Scientist: The target is an ArsR/SmtB family transcription factor from Phyllobacteriaceae: MIENDLFKALADPTRRTIFEKLAHGSMNASDLRQGMTISQPAMSQHLAVLRKARLVREERQGRFVNYQVDPEGLALIAGWLAKYRAYWPARIDALKDLLKDMDQ

The starting design is a 79-residue minibinder: MSEEEKRELREALRRKIEEAEELLREPRTPENRRRLRRIAENIARLLAKGLLGGAFESAEEVEEVARDLAEIWREVRRE

Co-folded model of the target and the binder:
């Protein structure tokens, strides 16, 4: 169940790019859009999906909103990977491929 | 990630976890909680970067970091 939500959230290449950018530091939505050909409403929708999956969280800085990797979602992902230890090599490779298909 | 970068990431994770453990032994003042939150956020980012970059050598290594992160984050959110 939770694994399905996490996998579905990162099945989209655009959301993988967003998540990878945030792994390098918190950003607002405008900065995330740099180098991406998506509209502001599309970015908002992608971020909503990532937030629902607990992969990304909002942080308010005054009037602005920054996004960052969510510690709660990361603990869940890692716990999920540990739970399926017998499949670890295949699952980590699949996760790497899913997360790295975007040439960065 | 190069092998050197992977080692540096794992080392940075270990240091951040140790720093959090020391703060967990201190009184949970608002400043202590703020510092723990920043460390948890850093650990989460490094864990994500390591997973994306293939920096971990085993599931046990990832599980240990995840358990530590979950514990730290629970204390940050405790109210």
């Amino acid at each position: 169940m939770i694994e399905n939500d996490l996998f579905k959230a990162l099945a989209d290449p655009t959301r993988r790019t967003i998540f990878e950018k945030l792994a390098h530091g918190s950003m607002n939505a405008s900065d995330l859009r740099q180098g991406m050909t998506i509209s502001q409403p599309a970015m908002s929708q992608h971020l909503a999906v990532l937030r629902k999956a607990r992969l990304v969280r909002e942080e308010r800085q005054g009037r602005f909103v920054n996004y960052q990797v969510d510690p709660e979602g990361l603990a869940l992902i890692a716990g999920w990977l540990a739970k399926y230890r017998a499949y670890w090599p295949a699952r980590i490779d699949a996760l790497k491929d899913l997360l790295k298909d975007m040439d960065q | 990630m190069s092998e050197e970068e992977k080692r540096e990431l794992r080392e940075a994770l270990r240091r951040k976890i140790e720093e959090a453990e020391e703060l967990l032994r201190e009184p949970r003042t608002p400043e202590n909680r703020r510092r723990l939150r920043r460390i948890a956020e850093n650990i989460a980012r490094l864990l994500a970067k390591g997973l994306l970059g293939g920096a971990f050598e085993s599931a046990e290594e990832v599980e240990e970091v995840a358990r530590d992160l979950a514990e730290i984050w629970r204390e940050v959110r405790r109210e």

How does it sit?

Colleague: All structures and outcomes here are computed, with no binding measurements behind them. The binder uses its second and third helices. On the second, Ala44, Leu47 and Ala48 cover a nonpolar patch formed by target Phe19, Val69, Pro71 and Leu74. On the third, Val62, Ala66 and Leu69 lie along the target helix bearing Ala75 and Ala78. Binder Glu41, Glu63 and Arg77 form salt bridges with target Arg57, Arg85 and Glu72, respectively.

Scientist: What happens on changing the binder's Ala66 to Val?

Colleague: It is predicted to be very damaging. Ala66 rests against target Ala78, and with valine the binder has no reliable placement. The helices probably approach too closely here for a branched side chain.

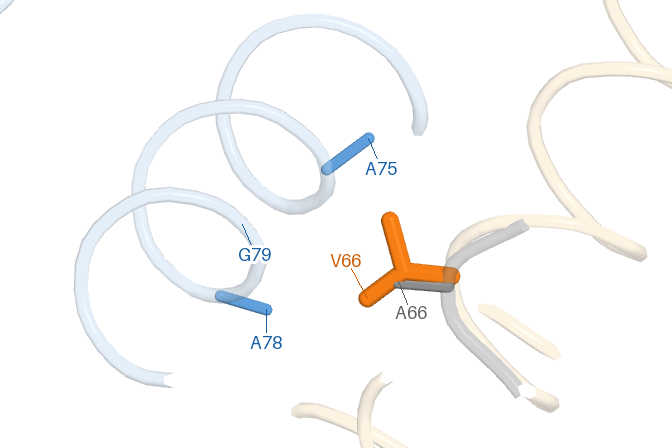
Ala66 to Val, with the old side chain gray, the new one orange, and target Ala75, Ala78 and Gly79 blue. Here and below, any dashes link polar atoms that lie close in one sampled model; a bond that most other predictions lack is treated as absent in the text.

Scientist: And Arg45 to Tyr, Leu51 to Glu and Leu69 to Lys?

Colleague: This mutant is predicted to bind far worse than the start, and its position is uncertain. Originally Arg45 meets target Ala23 and His24, Leu51 grazes target Leu74, Leu81 and Ile92, and Leu69 covers target Pro71 and Ala75. Putting charges in the leucines' nonpolar surroundings may be costly.

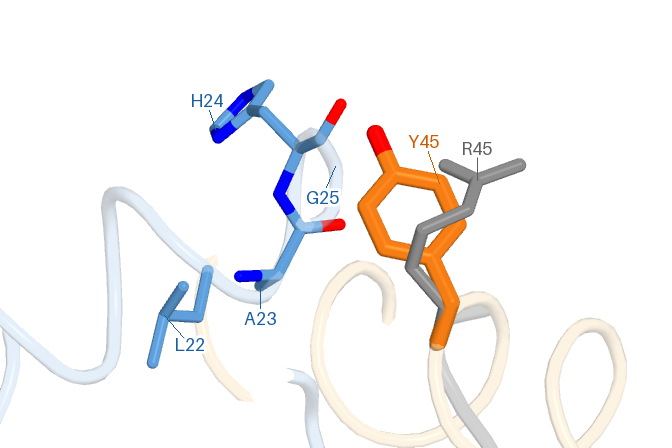
Arg45 to Tyr, overlaid on the earlier pose, beside target Ala23 and His24.

Scientist: What about Glu21 to Arg?

Colleague: That is predicted to be advantageous, and becomes the current lead. Neither residue keeps a target contact from this spot on the first helix, so the effect seems indirect. Binder Glu63, Ala66 and Ala70 gain packing against target Leu81, Ile77 and Ala75, respectively, and Glu41 no longer sits near the like charge of target Glu59. Some packing on target Gln68 and Trp88 is lost.

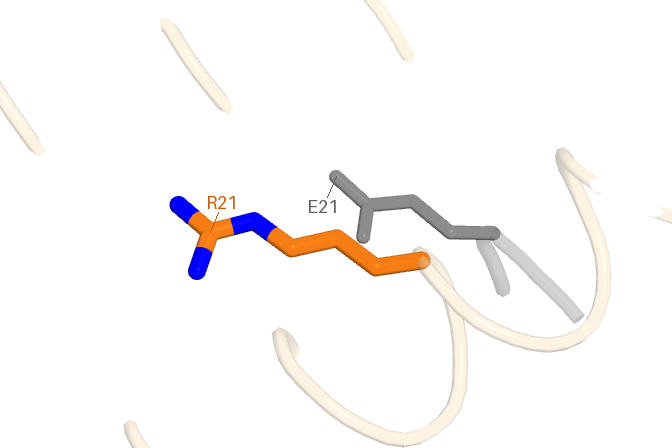
Glu21 to Arg, with no target residue near enough to draw.

Scientist: Keeping Arg21, how about Glu41 to Arg and Trp73 to Tyr?

Colleague: The pair is predicted to be severely damaging, leaving no dependable bound structure. Glu41 pairs with target Arg57 and hydrogen-bonds to target Gln68, while Trp73, on the third helix, covers target Pro71 and Glu72. The new arginine could repel target Arg57, and tyrosine offers a smaller ring surface.

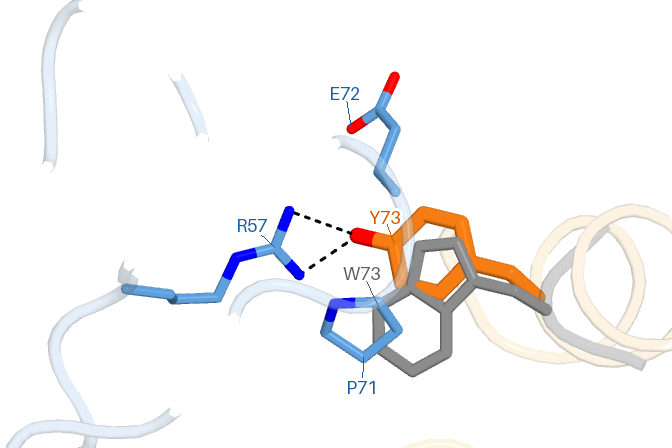
Trp73 to Tyr near target Arg57, Pro71 and Glu72.

Scientist: Take Glu41 to Asp, Ala44 to Leu, Lys49 to Phe and Ala70 to Asp.

Colleague: Predicted binding is much worse, with no settled orientation. In the current lead, Ala44 fits against target Pro71 and Leu74, Lys49 against target His24, and Ala70 against target Ala75. Leu44 may crowd the interface, Asp70 may bury a charge, and the shorter Asp41 may miss target Arg57.

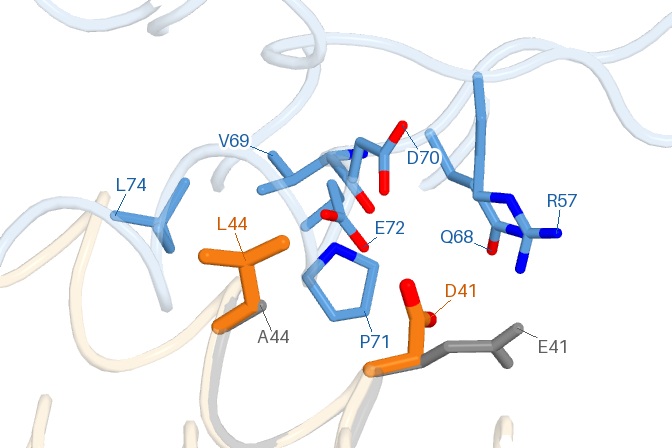
Ala44 to Leu and Glu41 to Asp, overlaid on the earlier pose, near target Arg57, Gln68, Pro71 and Leu74.

Scientist: What of Ala40 to Gln, Glu41 to Gln, Leu52 to Ile and Ala66 to Met?

Colleague: They are predicted to be highly damaging, and the binder cannot be placed with confidence. Ala40 only brushes target Pro71, Leu52 lies on target Phe19 and Glu20, and Ala66 on target Ile77 and Ala78. Gln41 lacks the charge for a salt bridge, and methionine may overfill position 66, as valine seems to.

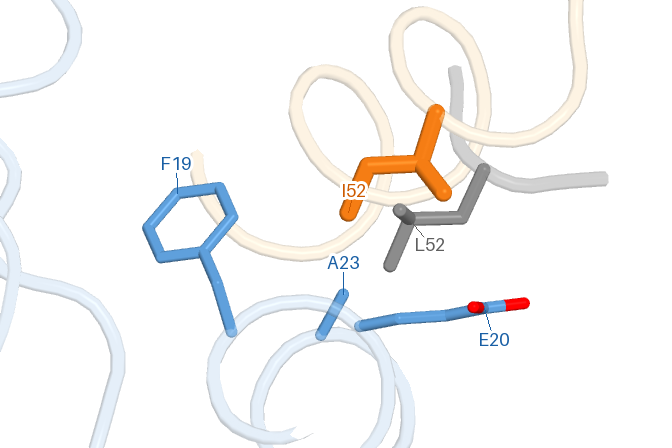
Leu52 to Ile beside target Phe19, Glu20 and Ala23.

Scientist: Arg45 to Met with Arg77 to Lys?

Colleague: This mutant is predicted to bind far worse, without a clear docking position. Arg45 leans on target Ala23, and Arg77 pairs with target Glu72. Lysine keeps the positive charge, so suspicion falls more on methionine, though the pair doesn't separate them.

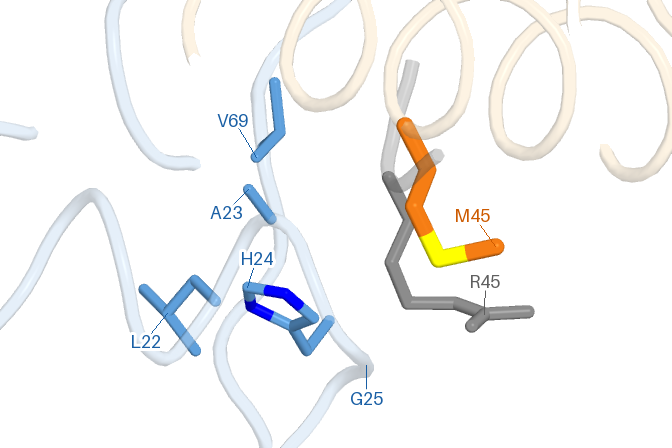
Arg45 to Met near target Ala23, Gly25 and Val69.

Scientist: How do Ala44 to Arg, Leu47 to Phe and Glu63 to Phe fare?

Colleague: They are predicted to be very damaging, and no trustworthy complex emerges. Ala44 and Leu47 both meet target Leu74, where larger residues may not fit. Glu63 lies against target Leu81 and makes a salt bridge to target Arg85, which phenylalanine cannot form.

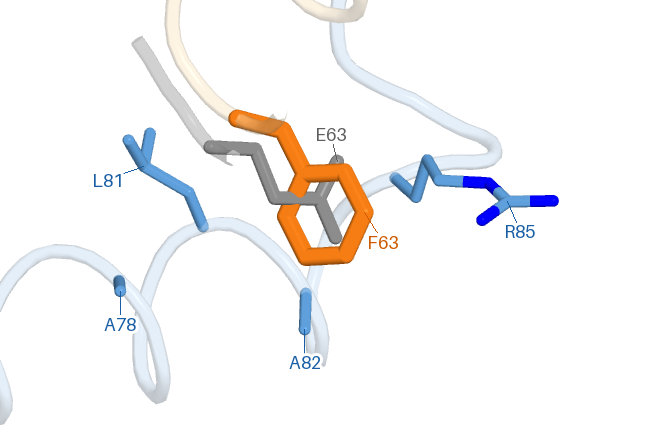
Glu63 to Phe beside target Leu81, Ala82 and Arg85.

Scientist: Consider Ala48 to Asp, Lys49 to Arg, Leu52 to Lys and Arg67 to Val.

Colleague: Much worse binding is predicted, with the binder's location unresolved. Ala48 and Leu52 both touch target Phe19, and charges would probably pay dearly to shed water beside that ring. Lys49 meets target His24, and Arg67 hardly reaches target Ala78; their share is unclear.

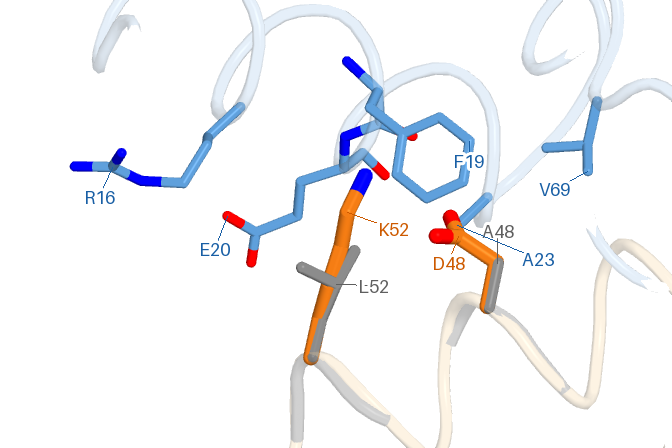
Leu52 to Lys and Ala48 to Asp, overlaid on the earlier pose, near target Phe19, Glu20 and Val69.

Scientist: And Lys49 to Arg with Asp68 to Ala?

Colleague: This mutant is predicted to bind better and becomes the current lead. Arg49 keeps lysine's contact with target His24 and adds target Ala23, while Arg45 gains target Val69. Binder position 68 has no lasting target contact either way, but alanine generally favors a helix more than aspartate does. Either change could contribute.

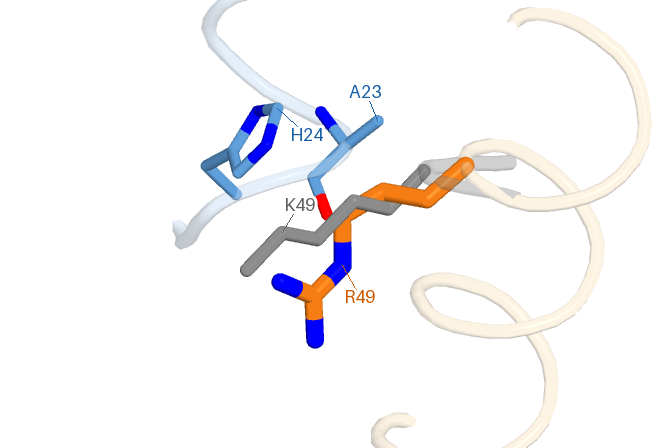
Lys49 to Arg beside target Ala23 and His24.

Scientist: From there, Arg45 to Glu, Leu52 to Ile and Leu69 to Glu?

Colleague: The set is predicted to be strongly damaging, with no convincing arrangement. Arg45 spans target Ala23, Gly25 and Val69, and Leu69 covers target Pro71, Leu74 and Ala75. Glutamate probably suits neither surface, and isoleucine's different branching may disturb the fit at target Phe19.

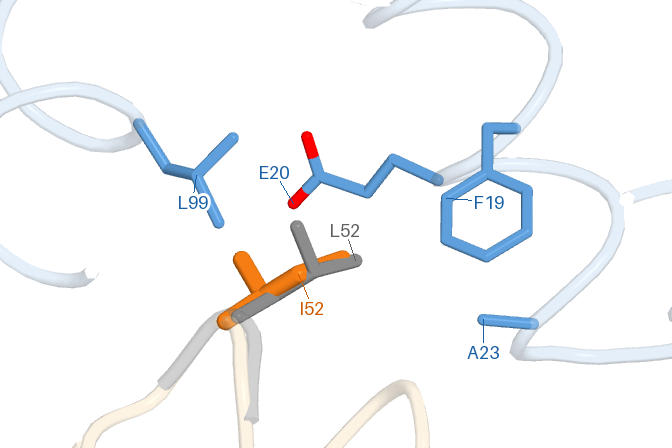
Leu52 to Ile, overlaid on the earlier pose, near target Phe19, Glu20 and Leu99.

Scientist: What about Ala48 to Val and Leu51 to Ile?

Colleague: They are predicted to make binding far worse. Val48 keeps target Phe19 and Val69 and adds target Ala23 and Leu74. Ile51 meets target Leu99, whereas leucine skims target Leu74 and Ile77. These contacts don't explain the loss, though both new residues branch near the backbone, which helices tend to disfavor.

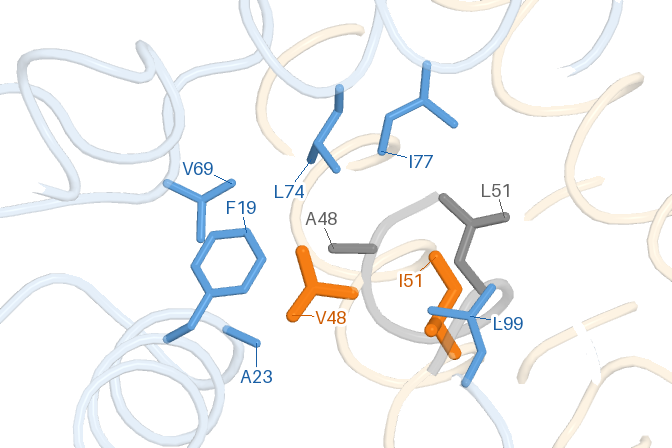
Ala48 to Val and Leu51 to Ile among target Phe19, Val69, Leu74 and Leu99.

Scientist: Ala59 to Pro, Val62 to Ile and Arg77 to Lys?

Colleague: Together they are predicted to be advantageous, and all join the current lead. Position 59, at the start of the third helix where proline is often accommodated, moves from target Trp88 and Ile92 to target Ala82 and Arg85. Val62 only grazes the target, whereas Ile62 rests on target Ala78 and Ala82, perhaps filling space better. Leu47 and Leu51 also gain packing. Lys77 preserves the bridge to target Glu72, adding to the suspicion about Met45 earlier.

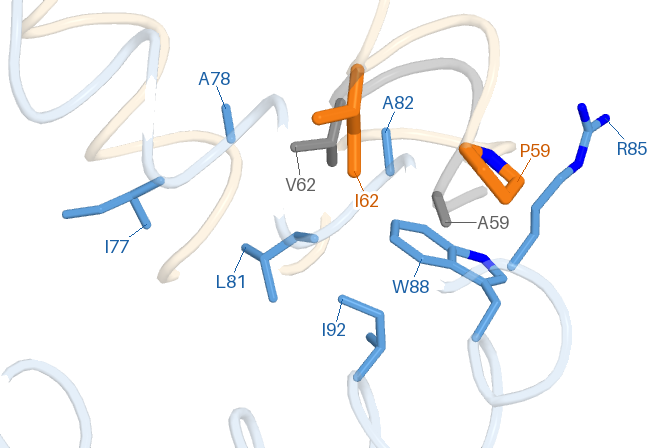
Ala59 to Pro and Val62 to Ile near target Ala78, Ala82, Arg85 and Trp88.

Scientist: How about Ala40 to Gly, Glu63 to Gln and Leu69 to Ile?

Colleague: This mutant is predicted to bind worse. Position 40 still brushes target Pro71, 63 still meets target Ala82, and 69 still covers target Pro71 and Ala75. Glu41 even gains a hydrogen bond to target Gln68, so the contacts offer no explanation. Glycine may loosen the second helix.

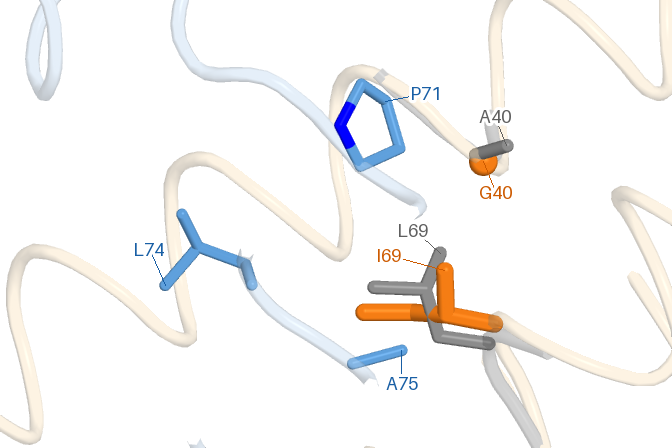
Leu69 to Ile and Ala40 to Gly beside target Pro71, Leu74 and Ala75.

Scientist: And Arg45 to Ile with Leu47 to Met?

Colleague: That is predicted to be severely damaging, leaving the binding geometry in doubt. Isoleucine may lack arginine's reach across target Ala23, Gly25 and Val69, and flexible methionine may fit target Leu74 and Ala78 less neatly than leucine.

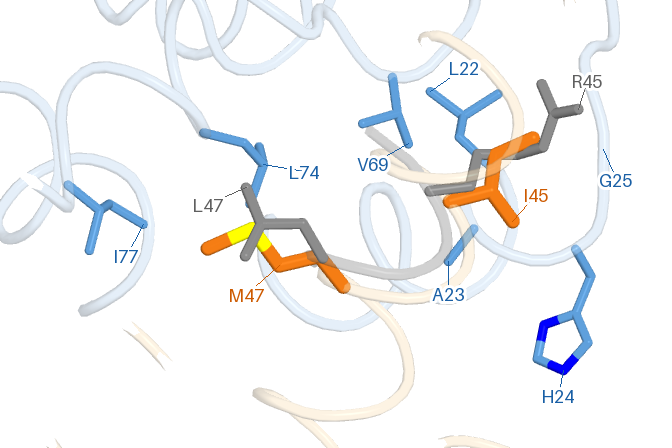
Arg45 to Ile and Leu47 to Met near target Ala23, Val69 and Leu74.

Scientist: What of Leu51 to Asp, Ser58 to Asn and Lys77 to Asn?

Colleague: The mutant is predicted to bind far worse and has no well-defined placement. Leu51 touches target Leu81, a poor neighbor for aspartate, and asparagine cannot replace Lys77's salt bridge to target Glu72. Both plausibly matter more than Ser58, a loop residue without a regular target partner.

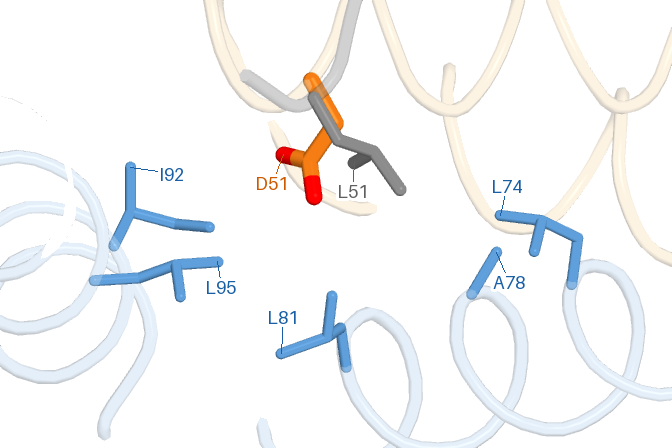
Leu51 to Asp, overlaid on the earlier pose, among target Leu74, Ala78 and Leu81.

Scientist: Take Arg37 to Lys, Ile39 to Leu, Gly54 to Glu and Glu79 to Gln.

Colleague: Better binding is predicted, making this the current lead. Arg37 has no persistent contact, whereas Lys37, on the second helix, forms a salt bridge with target Glu59, albeit near positive target Arg57. In the loop, Glu54 rests against target Lys96, which glycine scarcely reaches. These gains may outweigh Glu41 losing its bridge to target Arg57. Binder positions 39 and 79 hold no steady contact before or after, though indirect effects are possible.

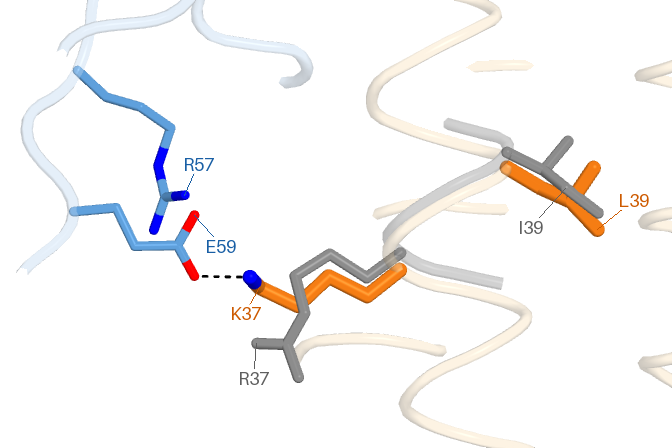
Arg37 to Lys and Ile39 to Leu, with target Arg57 and Glu59.

Scientist: And Arg45 to Phe, Leu47 to Tyr, Glu54 to Tyr and Leu69 to Ile?

Colleague: They are predicted to be very damaging, with no secure position for the binder. Rings may fit poorly where Arg45 crosses target Ala23 and Val69 and where Leu47 meets target Leu74 and Ala78. Tyr54 removes a negative charge beside target Lys96, and Ile69 alters the shape facing target Pro71 and Ala75.

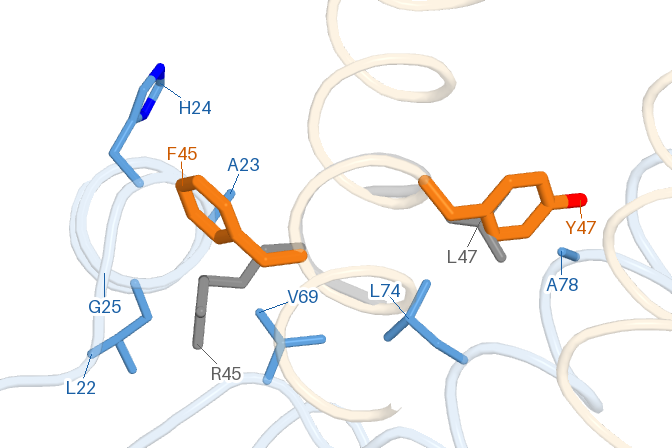
Arg45 to Phe and Leu47 to Tyr, overlaid on the earlier pose, near target Ala23, Val69, Leu74 and Ala78.

Scientist: Which design is best overall?

Colleague: The current lead, predicted to bind far better than the start, with a confidently modelled interface. It carries forward Arg21, Lys37, Leu39, Arg49, Glu54, Pro59, Ile62, Ala68, Lys77 and Gln79: MSEEEKRELREALRRKIEEARELLREPRTPENRRRLKRLAENIARLLARGLLGEAFESPEEIEEVARALAEIWREVKRQ

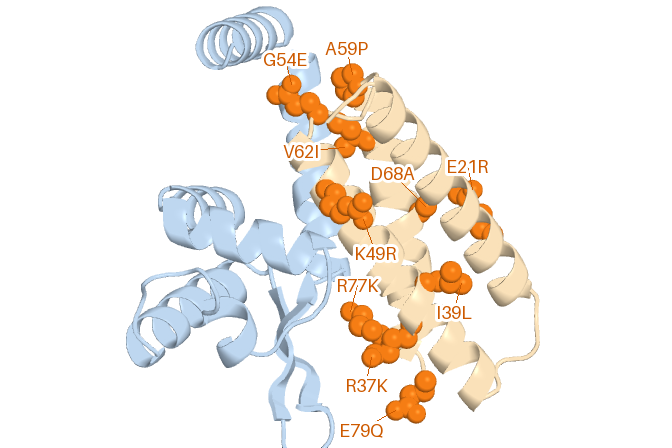
The final complex, with the target pale blue, the binder pale orange and side chains differing from the start as orange spheres.

Scientist: So what does this target want from a binder?

Colleague: The predictions favor a closely fitted nonpolar face over target Phe19, Val69, Pro71, Leu74, Ala78 and Leu81. On the binder, that means small alanines at 44, 48 and 66, leucines at 47, 51, 52 and 69, and Pro59, Ile62 and Trp73 extending the surface.

Around it, they favor long arginines at 45 and 49 lying across target Ala23, and complementary charges: Lys37 by target Glu59, Glu54 by target Lys96, and Lys77 by target Glu72. Arg21 is favored too, despite lying outside the interface.

They argue against enlarging those alanines, putting charges or isoleucine in place of those leucines, adding a ring at 47, or replacing Arg45. Only the changes at binder positions 21 and 66 appear alone, so the other preferences are inferred from combinations.